Designing a nanobody against a bacterial tyrosine phosphatase domain protein

The target is a protein from Gammaproteobacteria that contains a tyrosine-specific protein phosphatase domain. The site of interest combines a β-strand, a neighboring helix with acidic side chains, and nearby loops.

Target sequence: MKKPIKCCYWVVPGKVLAGEHPVGVGKLASSENLDALKEAAVTTFIDLTGEPEGLASYASLLDGQAYHRFSITNIATPRSPDITTAILDLIDQQATKEGVVYIHCRGGVGRTGTIIGCWLTRQGFKGANALLQLNKLWLQNPKSAESESPETKQQKDYILSWKENFDESSAIKWVSPSLSFIE

Starting nanobody sequence: QVQLVESGGGVVQPGRSLRLSCAASGSTSRIKAVGWYRQAPGKQRELVASISTEDGRINYADSVKGRFTISRDNSKNTMYLQMNSLKPEDTAVYYCYAFLREKIQTGVYTYEDYWGQGTQVTVSS

Backbone model:
Amino acid sequence: MKKPIKCCYWVVPGKVLAGEHPVGVGKLASSENLDALKEAAVTTFIDLTGEPEGLASYASLLDGQAYHRFSITNIATPRSPDITTAILDLIDQQATKEGVVYIHCRGGVGRTGTIIGCWLTRQGFKGANALLQLNKLWLQNPKSAESESPETKQQKDYILSWKENFDESSAIKWVSPSLSFIE
Amino acid sequence: QVQLVESGGGVVQPGRSLRLSCAASGSTSRIKAVGWYRQAPGKQRELVASISTEDGRINYADSVKGRFTISRDNSKNTMYLQMNSLKPEDTAVYYCYAFLREKIQTGVYTYEDYWGQGTQVTVSS
């Protein structure tokens, strides 16, 4: 699946895309990536950044797409498991036959990786397998040459320990983690 | 807007119990989760317990599992934390917490935290 912008990766081709802030900060801010994401039929933007980071607001530049902000402190983990669960539920609700989700933080590395790792856990990738799958997907992003995703031990540990009291009958599964394949 | 007011803190001996209450007022229908955090001197605020208002999912910190019970009385817009078998390490300021979805305009939402003023719990011999 072709990537609509350079610093992103498909978590689920054509349904769930993760990456960096689509507009950027300060005098380097540009709508070019945002326009590319719109042309790629993104219907829902999930913004993990907070106002104190000073990133350019782009919600007013959307035309019919939904915007949801779940502020997570930079280089940190979500303050409550309920925040994480709400984000994962939103991804599942919006990643439908007609829906495409873009989820991002500032750089698309730490906070975004933390949430995607937890989402992969919900998909059935247990413990370290969620981190392994995340970093396999992360290779699509050229930033992978400089670091893993997520950035910090605290964020990696958050994924490793992520557990839910989750009703499996309501789950939407987009990825099969079965290891029955012959490699 | 939501306002949260805690009560029930105090000084107790180890092994004893306390019950905290949190009364919520304002736009309470938009609350997606409620809970309790605590902050000991010199430490970061940490989650103690939370409950989702949509499906009743409950989360506990490992350090309090089996000893603390969170509950909610929707008819009174009140949340409780029953704290049994208290230990000195439970000494902290306990904060009531609510997580809300705020609609800015059609299709644009932010998710915000609201906090109570805090109530002191001291467990000492």

Residues are numbered sequentially along each chain, not by an antibody scheme. All structures and outcomes here are computed predictions, not laboratory measurements.

In the starting design, the binder's CDR3 runs alongside the target strand from Tyr67 to Phe70, pairing backbone to backbone. CDR1, CDR2 and the framework meet the target helix around Pro81, Asp82 and Asp89.

The first design, A33G/T110Y/D113P, scores far below the start. No reliable pose emerges. Originally, the binder's Ala33 in CDR1 touches target Asp82, while in CDR3 Thr110 rests on target Arg69 and Asp113 forms a salt bridge with target Arg79. Glycine removes a side chain, tyrosine adds bulk, and proline removes a charge and constrains the backbone. Any of these could be responsible.

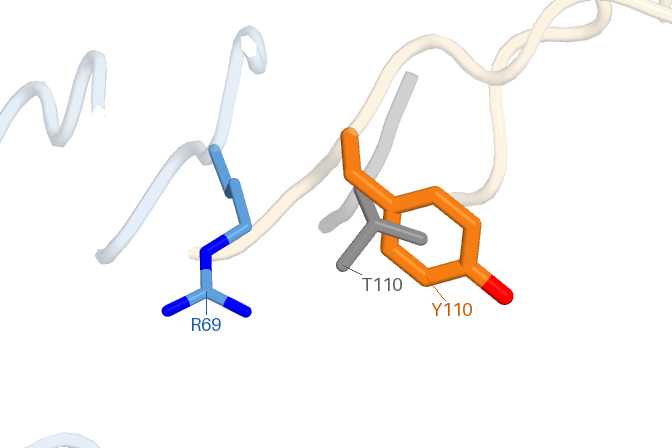
T110Y overlaid on the earlier pose near target Arg69, with the old side chain gray, the new one orange and target residues blue. Throughout, dashed lines are the polar contacts of just the one model drawn; only those that persist from model to model count as bonds in the text.

With I58K in CDR2, predicted affinity rises. The backbone of Ile58 hydrogen-bonds to target Asn165, whereas Lys58 only grazes that residue, and the binder's Lys65 now approaches the like charge of target Lys163. These contacts do not explain the gain. I58K is carried forward.

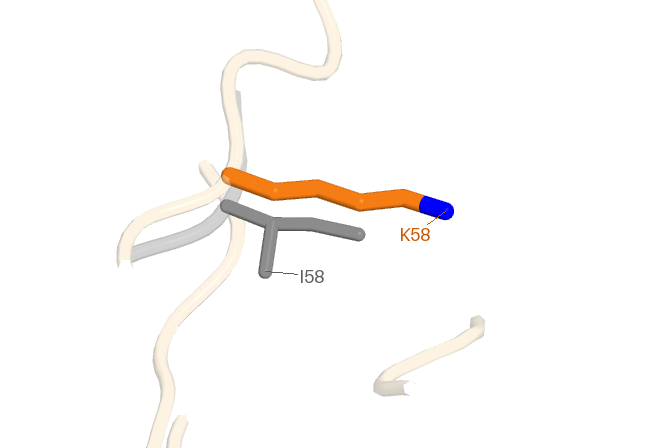
I58K, with no target residue near enough to be drawn.

F99I/Y109S/T110Y, all in CDR3, is predicted to be very harmful. The model cannot place this binder with confidence. Phe99 had packed against target Phe70, Ile83 and Ala86, and Tyr109 against target His68 while pairing with the strand. Smaller side chains may leave gaps there, though T110Y, common to both unsuccessful designs, is also suspect.

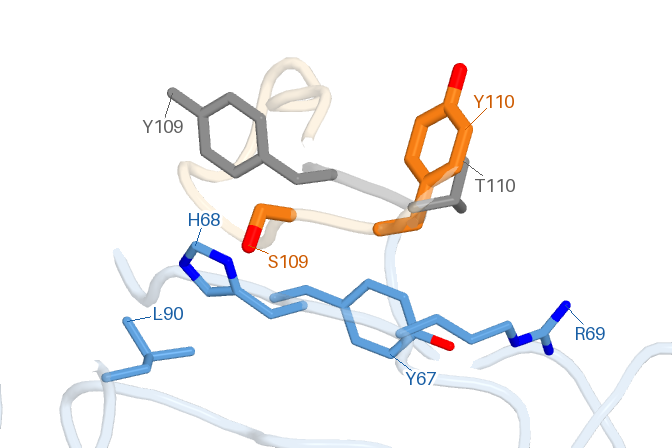
Y109S/T110Y overlaid on the earlier pose near target Tyr67, His68 and Arg69.

K32Y/F99L is predicted to boost binding. In CDR1, Lys32 has no steady partner, but Tyr32 packs on target Ala86, a small nonpolar surface suited to a ring. Leu99 keeps only Ile83 of the phenylalanine's partners. Framework Tyr37 trades its hydrogen bond to the target Arg79 backbone for one to Asp82 and packs on Ser80 and Pro81. The binder's Arg57 loses a salt bridge to target Glu164, and its Asn59 leaves Pro81. The benefit may lie in this resettling on the helix, and both substitutions join the best design so far.

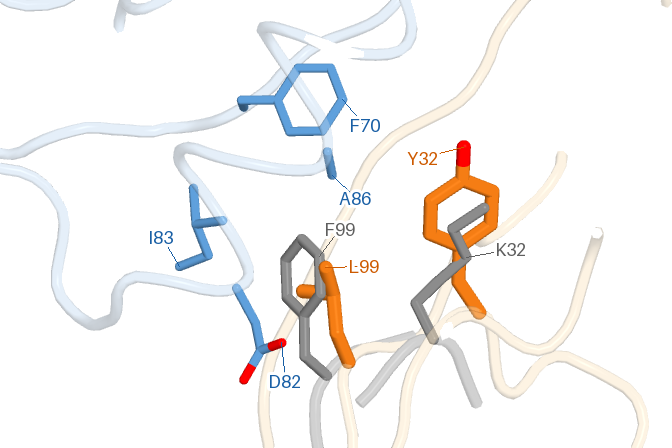
K32Y/F99L beside target Phe70, Asp82, Ile83 and Ala86.

R57H/Y109L/Y111Q sends predicted affinity sharply down. No dependable pose remains. In CDR2, Arg57 had formed a salt bridge with target Asp89 and packed on Phe166, and histidine is shorter and mostly uncharged. In CDR3, Gln111 lacks the ring that lay against target His68 and Phe70, and Leu109 removes a second ring. Their separate effects cannot be told apart.

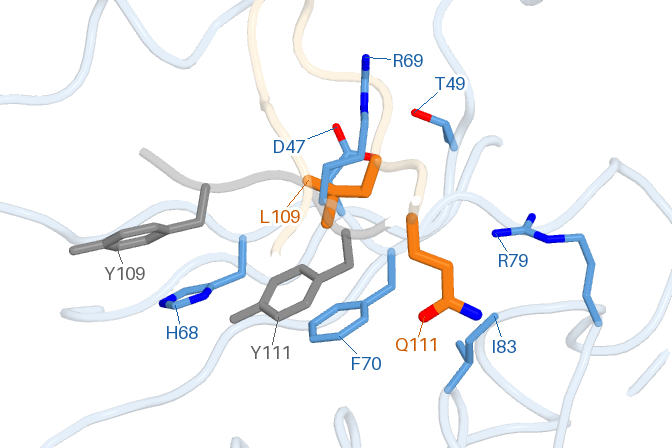
Y109L/Y111Q overlaid on the earlier pose near target His68, Arg69 and Phe70.

S50R/R57F/V108I also scores far below the best design so far. In CDR2, Arg50 replaces serine's hydrogen bond to target Asp82 with a salt bridge, but Phe57 gives up target Asp89 and Phe166 and touches Ala171 instead. Ile108 keeps valine's contacts with target Ala59 and Tyr67. Framework contacts with target Ser80, Pro81 and Lys163 are lost. A new salt bridge apparently cannot offset so much disruption.

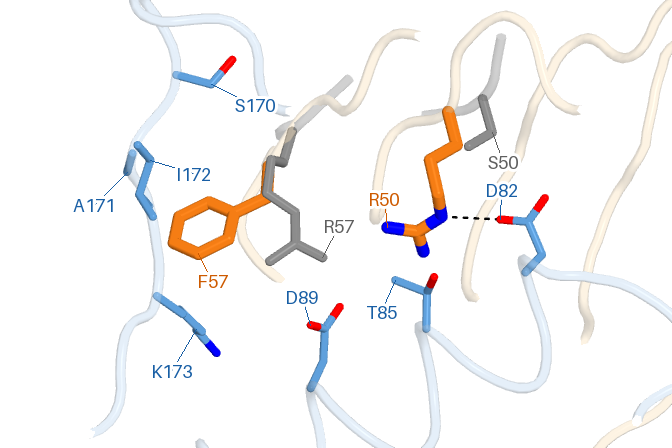
S50R/R57F near target Asp82, Thr85, Asp89 and Ala171.

R57S alone is predicted to diminish binding greatly. The complex loses its well-defined pose. Serine is too short and neutral to replace arginine against target Asp89 and Phe166. This single substitution suggests that the position needs both reach and positive charge, which fits the histidine and phenylalanine designs as well.

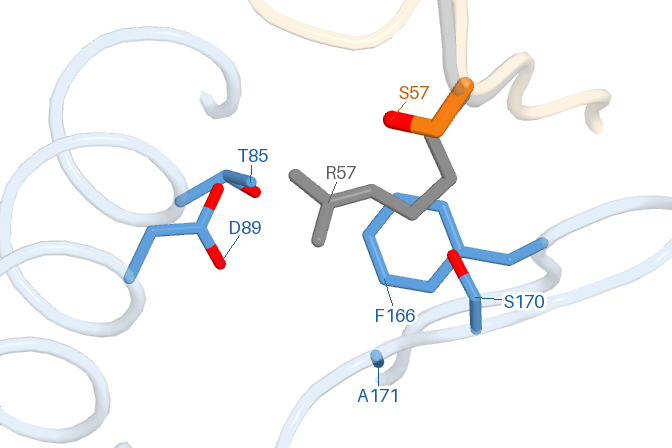
R57S overlaid on the earlier pose near target Asp89 and Phe166.

For L99W/D113G, predicted affinity falls steeply. The binder's placement is again uncertain. Tryptophan may be too large where Leu99 meets target Ile83, while glycine abolishes the salt bridge to target Arg79 and may loosen CDR3.

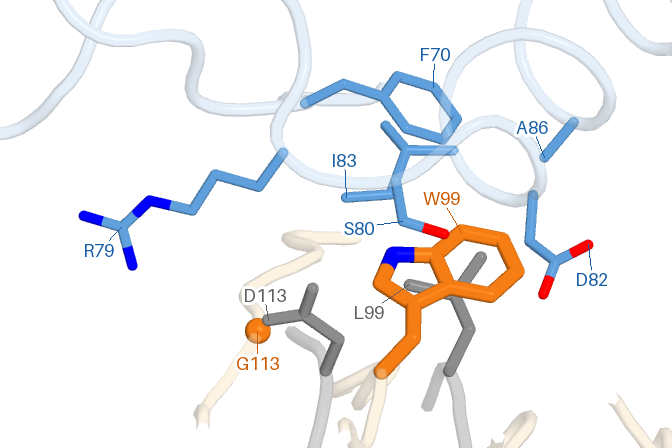
L99W/D113G near target Phe70, Arg79 and Ile83.

R57S/L99V/Y109I is predicted to be strongly harmful. It yields no trustworthy pose, but R57S does that by itself. Little can therefore be learned about valine against target Ile83 or isoleucine against target His68.

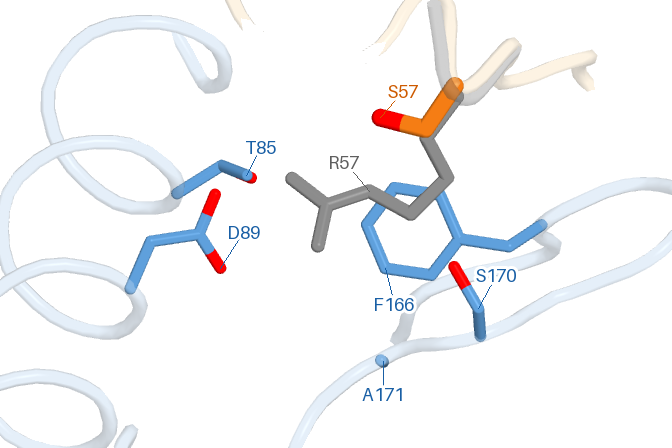
R57S overlaid on the earlier pose beside target Thr85, Asp89 and Phe166.

K58T/D113E scores below the best design so far. The longer Glu113 keeps the salt bridge to target Arg79 and adds contacts with Ser80 and Ile83. However, Lys58 has by now formed a backbone hydrogen bond with target Asp167, which Thr58 lacks, and the binder's Asn59 loses target Asn165 and Phe166. The loss plausibly comes from CDR2 slipping off this loop.

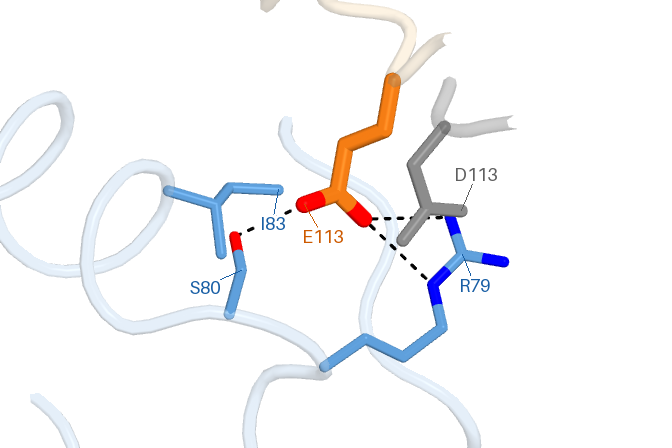
D113E beside target Arg79, Ser80 and Ile83.

A33I/V34L/K103E is predicted to be helpful. Where Ala33 now scarcely reaches target Asp82, the larger Ile33 packs against it. Binder positions 34 in CDR1 and 103 in CDR3 make no steady target contact before or after, and Thr110 ceases to pack on target Arg69. Better filling at position 33 is a reasonable explanation, though indirect effects of the other two remain possible. All three are kept.

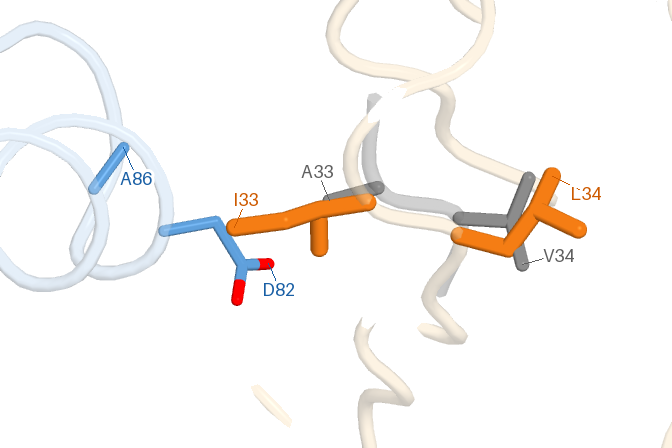
A33I/V34L near target Asp82 and Ala86.

Y109L/Y111W is predicted to be harmless, with no clear gain. Leu109 preserves the backbone pairing with target Tyr67 and Arg69 and the packing on His68. Trp111 retains tyrosine's contacts and also reaches target Ala86, and the binder's Tyr32 gains a hydrogen bond to target Asp89. Backbone pairing can evidently survive a change of side chain. The pair is not adopted.

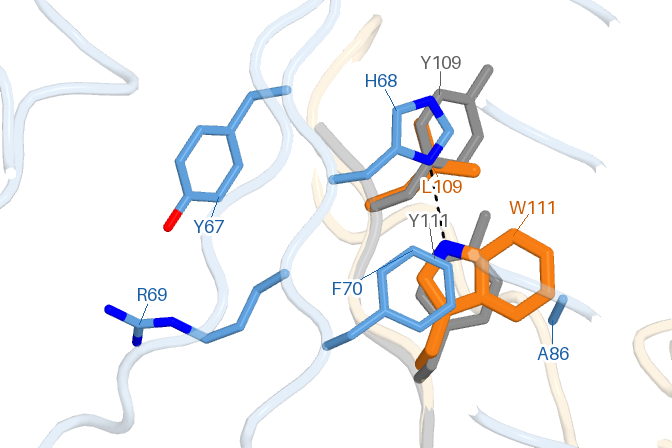
Y109L/Y111W beside target Tyr67 through Phe70 and Ala86.

Y32L/Y109F leaves predicted affinity about level. Leu32 only brushes target Ala86, while Phe109 reproduces tyrosine's contacts along the strand. Neither the ring at 32 nor the hydroxyl at 109 seems essential, and the best design so far stands.

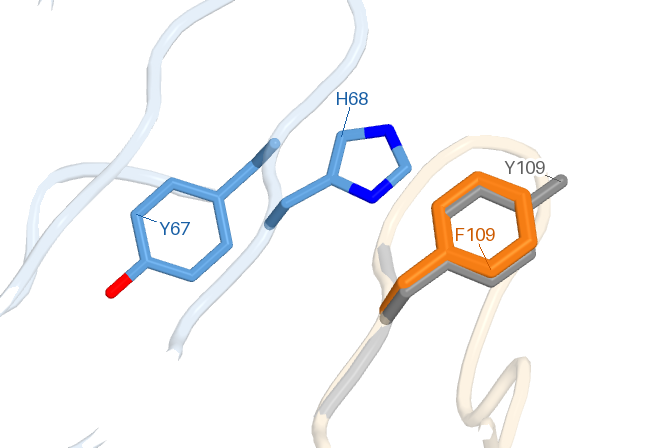
Y109F beside target Tyr67 and His68.

R30S/I33R/D113E scores about the same as the best design so far. Position 30 in CDR1 has no steady partner either way. Arg33 adds a salt bridge to target Asp82 and packs on Thr85 and Ala86. Glu113 contacts target Ser80 and Ile83 but here loses the salt bridge to Arg79. The gains and losses may cancel, and none of these substitutions is retained.

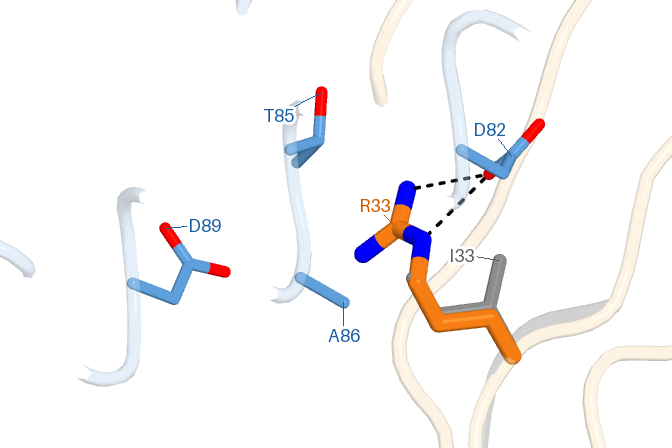
I33R beside target Asp82, Thr85, Ala86 and Asp89.

K58L/L99R is predicted to diminish binding severely. No convincing pose is found. Arginine would bring a charge to the nonpolar contact with target Ile83, and Leu58 may disturb the backbone bond to target Asp167. Since the start tolerates isoleucine at 58, the arginine is the likelier cause.

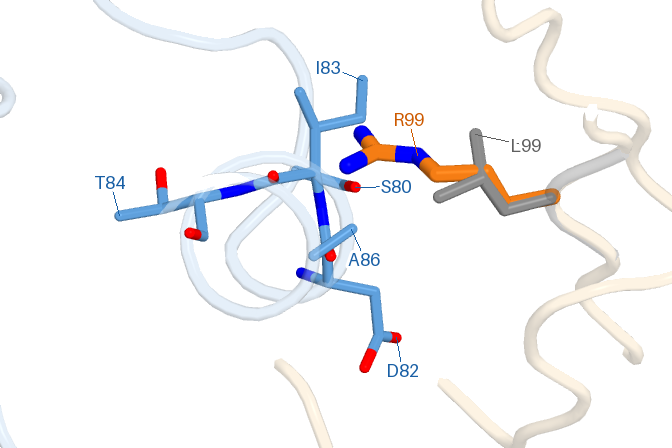
L99R overlaid on the earlier pose near target Asp82, Ile83 and Ala86.

The best design overall carries K32Y/A33I/V34L/I58K/F99L/K103E. It scores far above the start, and its interface is predicted with confidence.

Final nanobody sequence: QVQLVESGGGVVQPGRSLRLSCAASGSTSRIYILGWYRQAPGKQRELVASISTEDGRKNYADSVKGRFTISRDNSKNTMYLQMNSLKPEDTAVYYCYALLREEIQTGVYTYEDYWGQGTQVTVSS

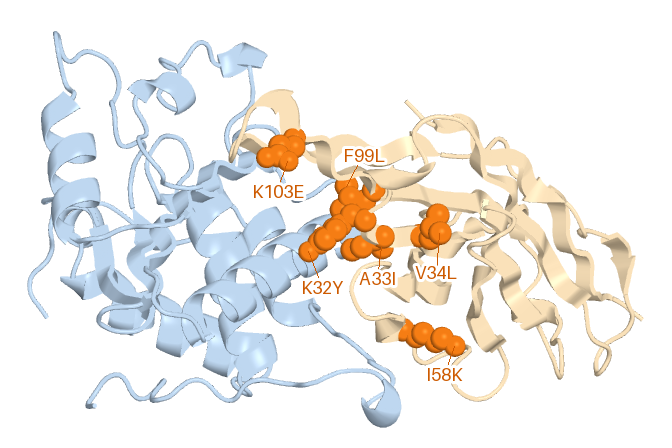
The final complex, with the target pale blue, the binder pale orange and side chains that differ from the start as orange spheres.

The predictions favor a binder whose CDR3 residues 107, 109 and 111 pair with the backbone of target Tyr67 and Arg69. Position 109 accepts tyrosine, phenylalanine or leucine, and 111 an aromatic ring against target His68 and Phe70. On the helix, the clearest preference is for Arg57 facing target Asp89. The best design also places Leu99 on target Ile83, Ile33 on Asp82 (arginine is tolerated) and Tyr32 on Ala86, while its Tyr37 and Ser50 hydrogen-bond to Asp82. Lys58 and its neighbors hold the target loop from Lys163 to Asp167, and an acidic residue suits position 113, near target Arg79.

Above all, the predictions argue against replacing Arg57 with a short or neutral side chain. Tryptophan or arginine at 99, threonine at 58, tyrosine at 110, glutamine at 111, and glycine or proline at 113 also appear only in lower-scoring designs, though always alongside other substitutions.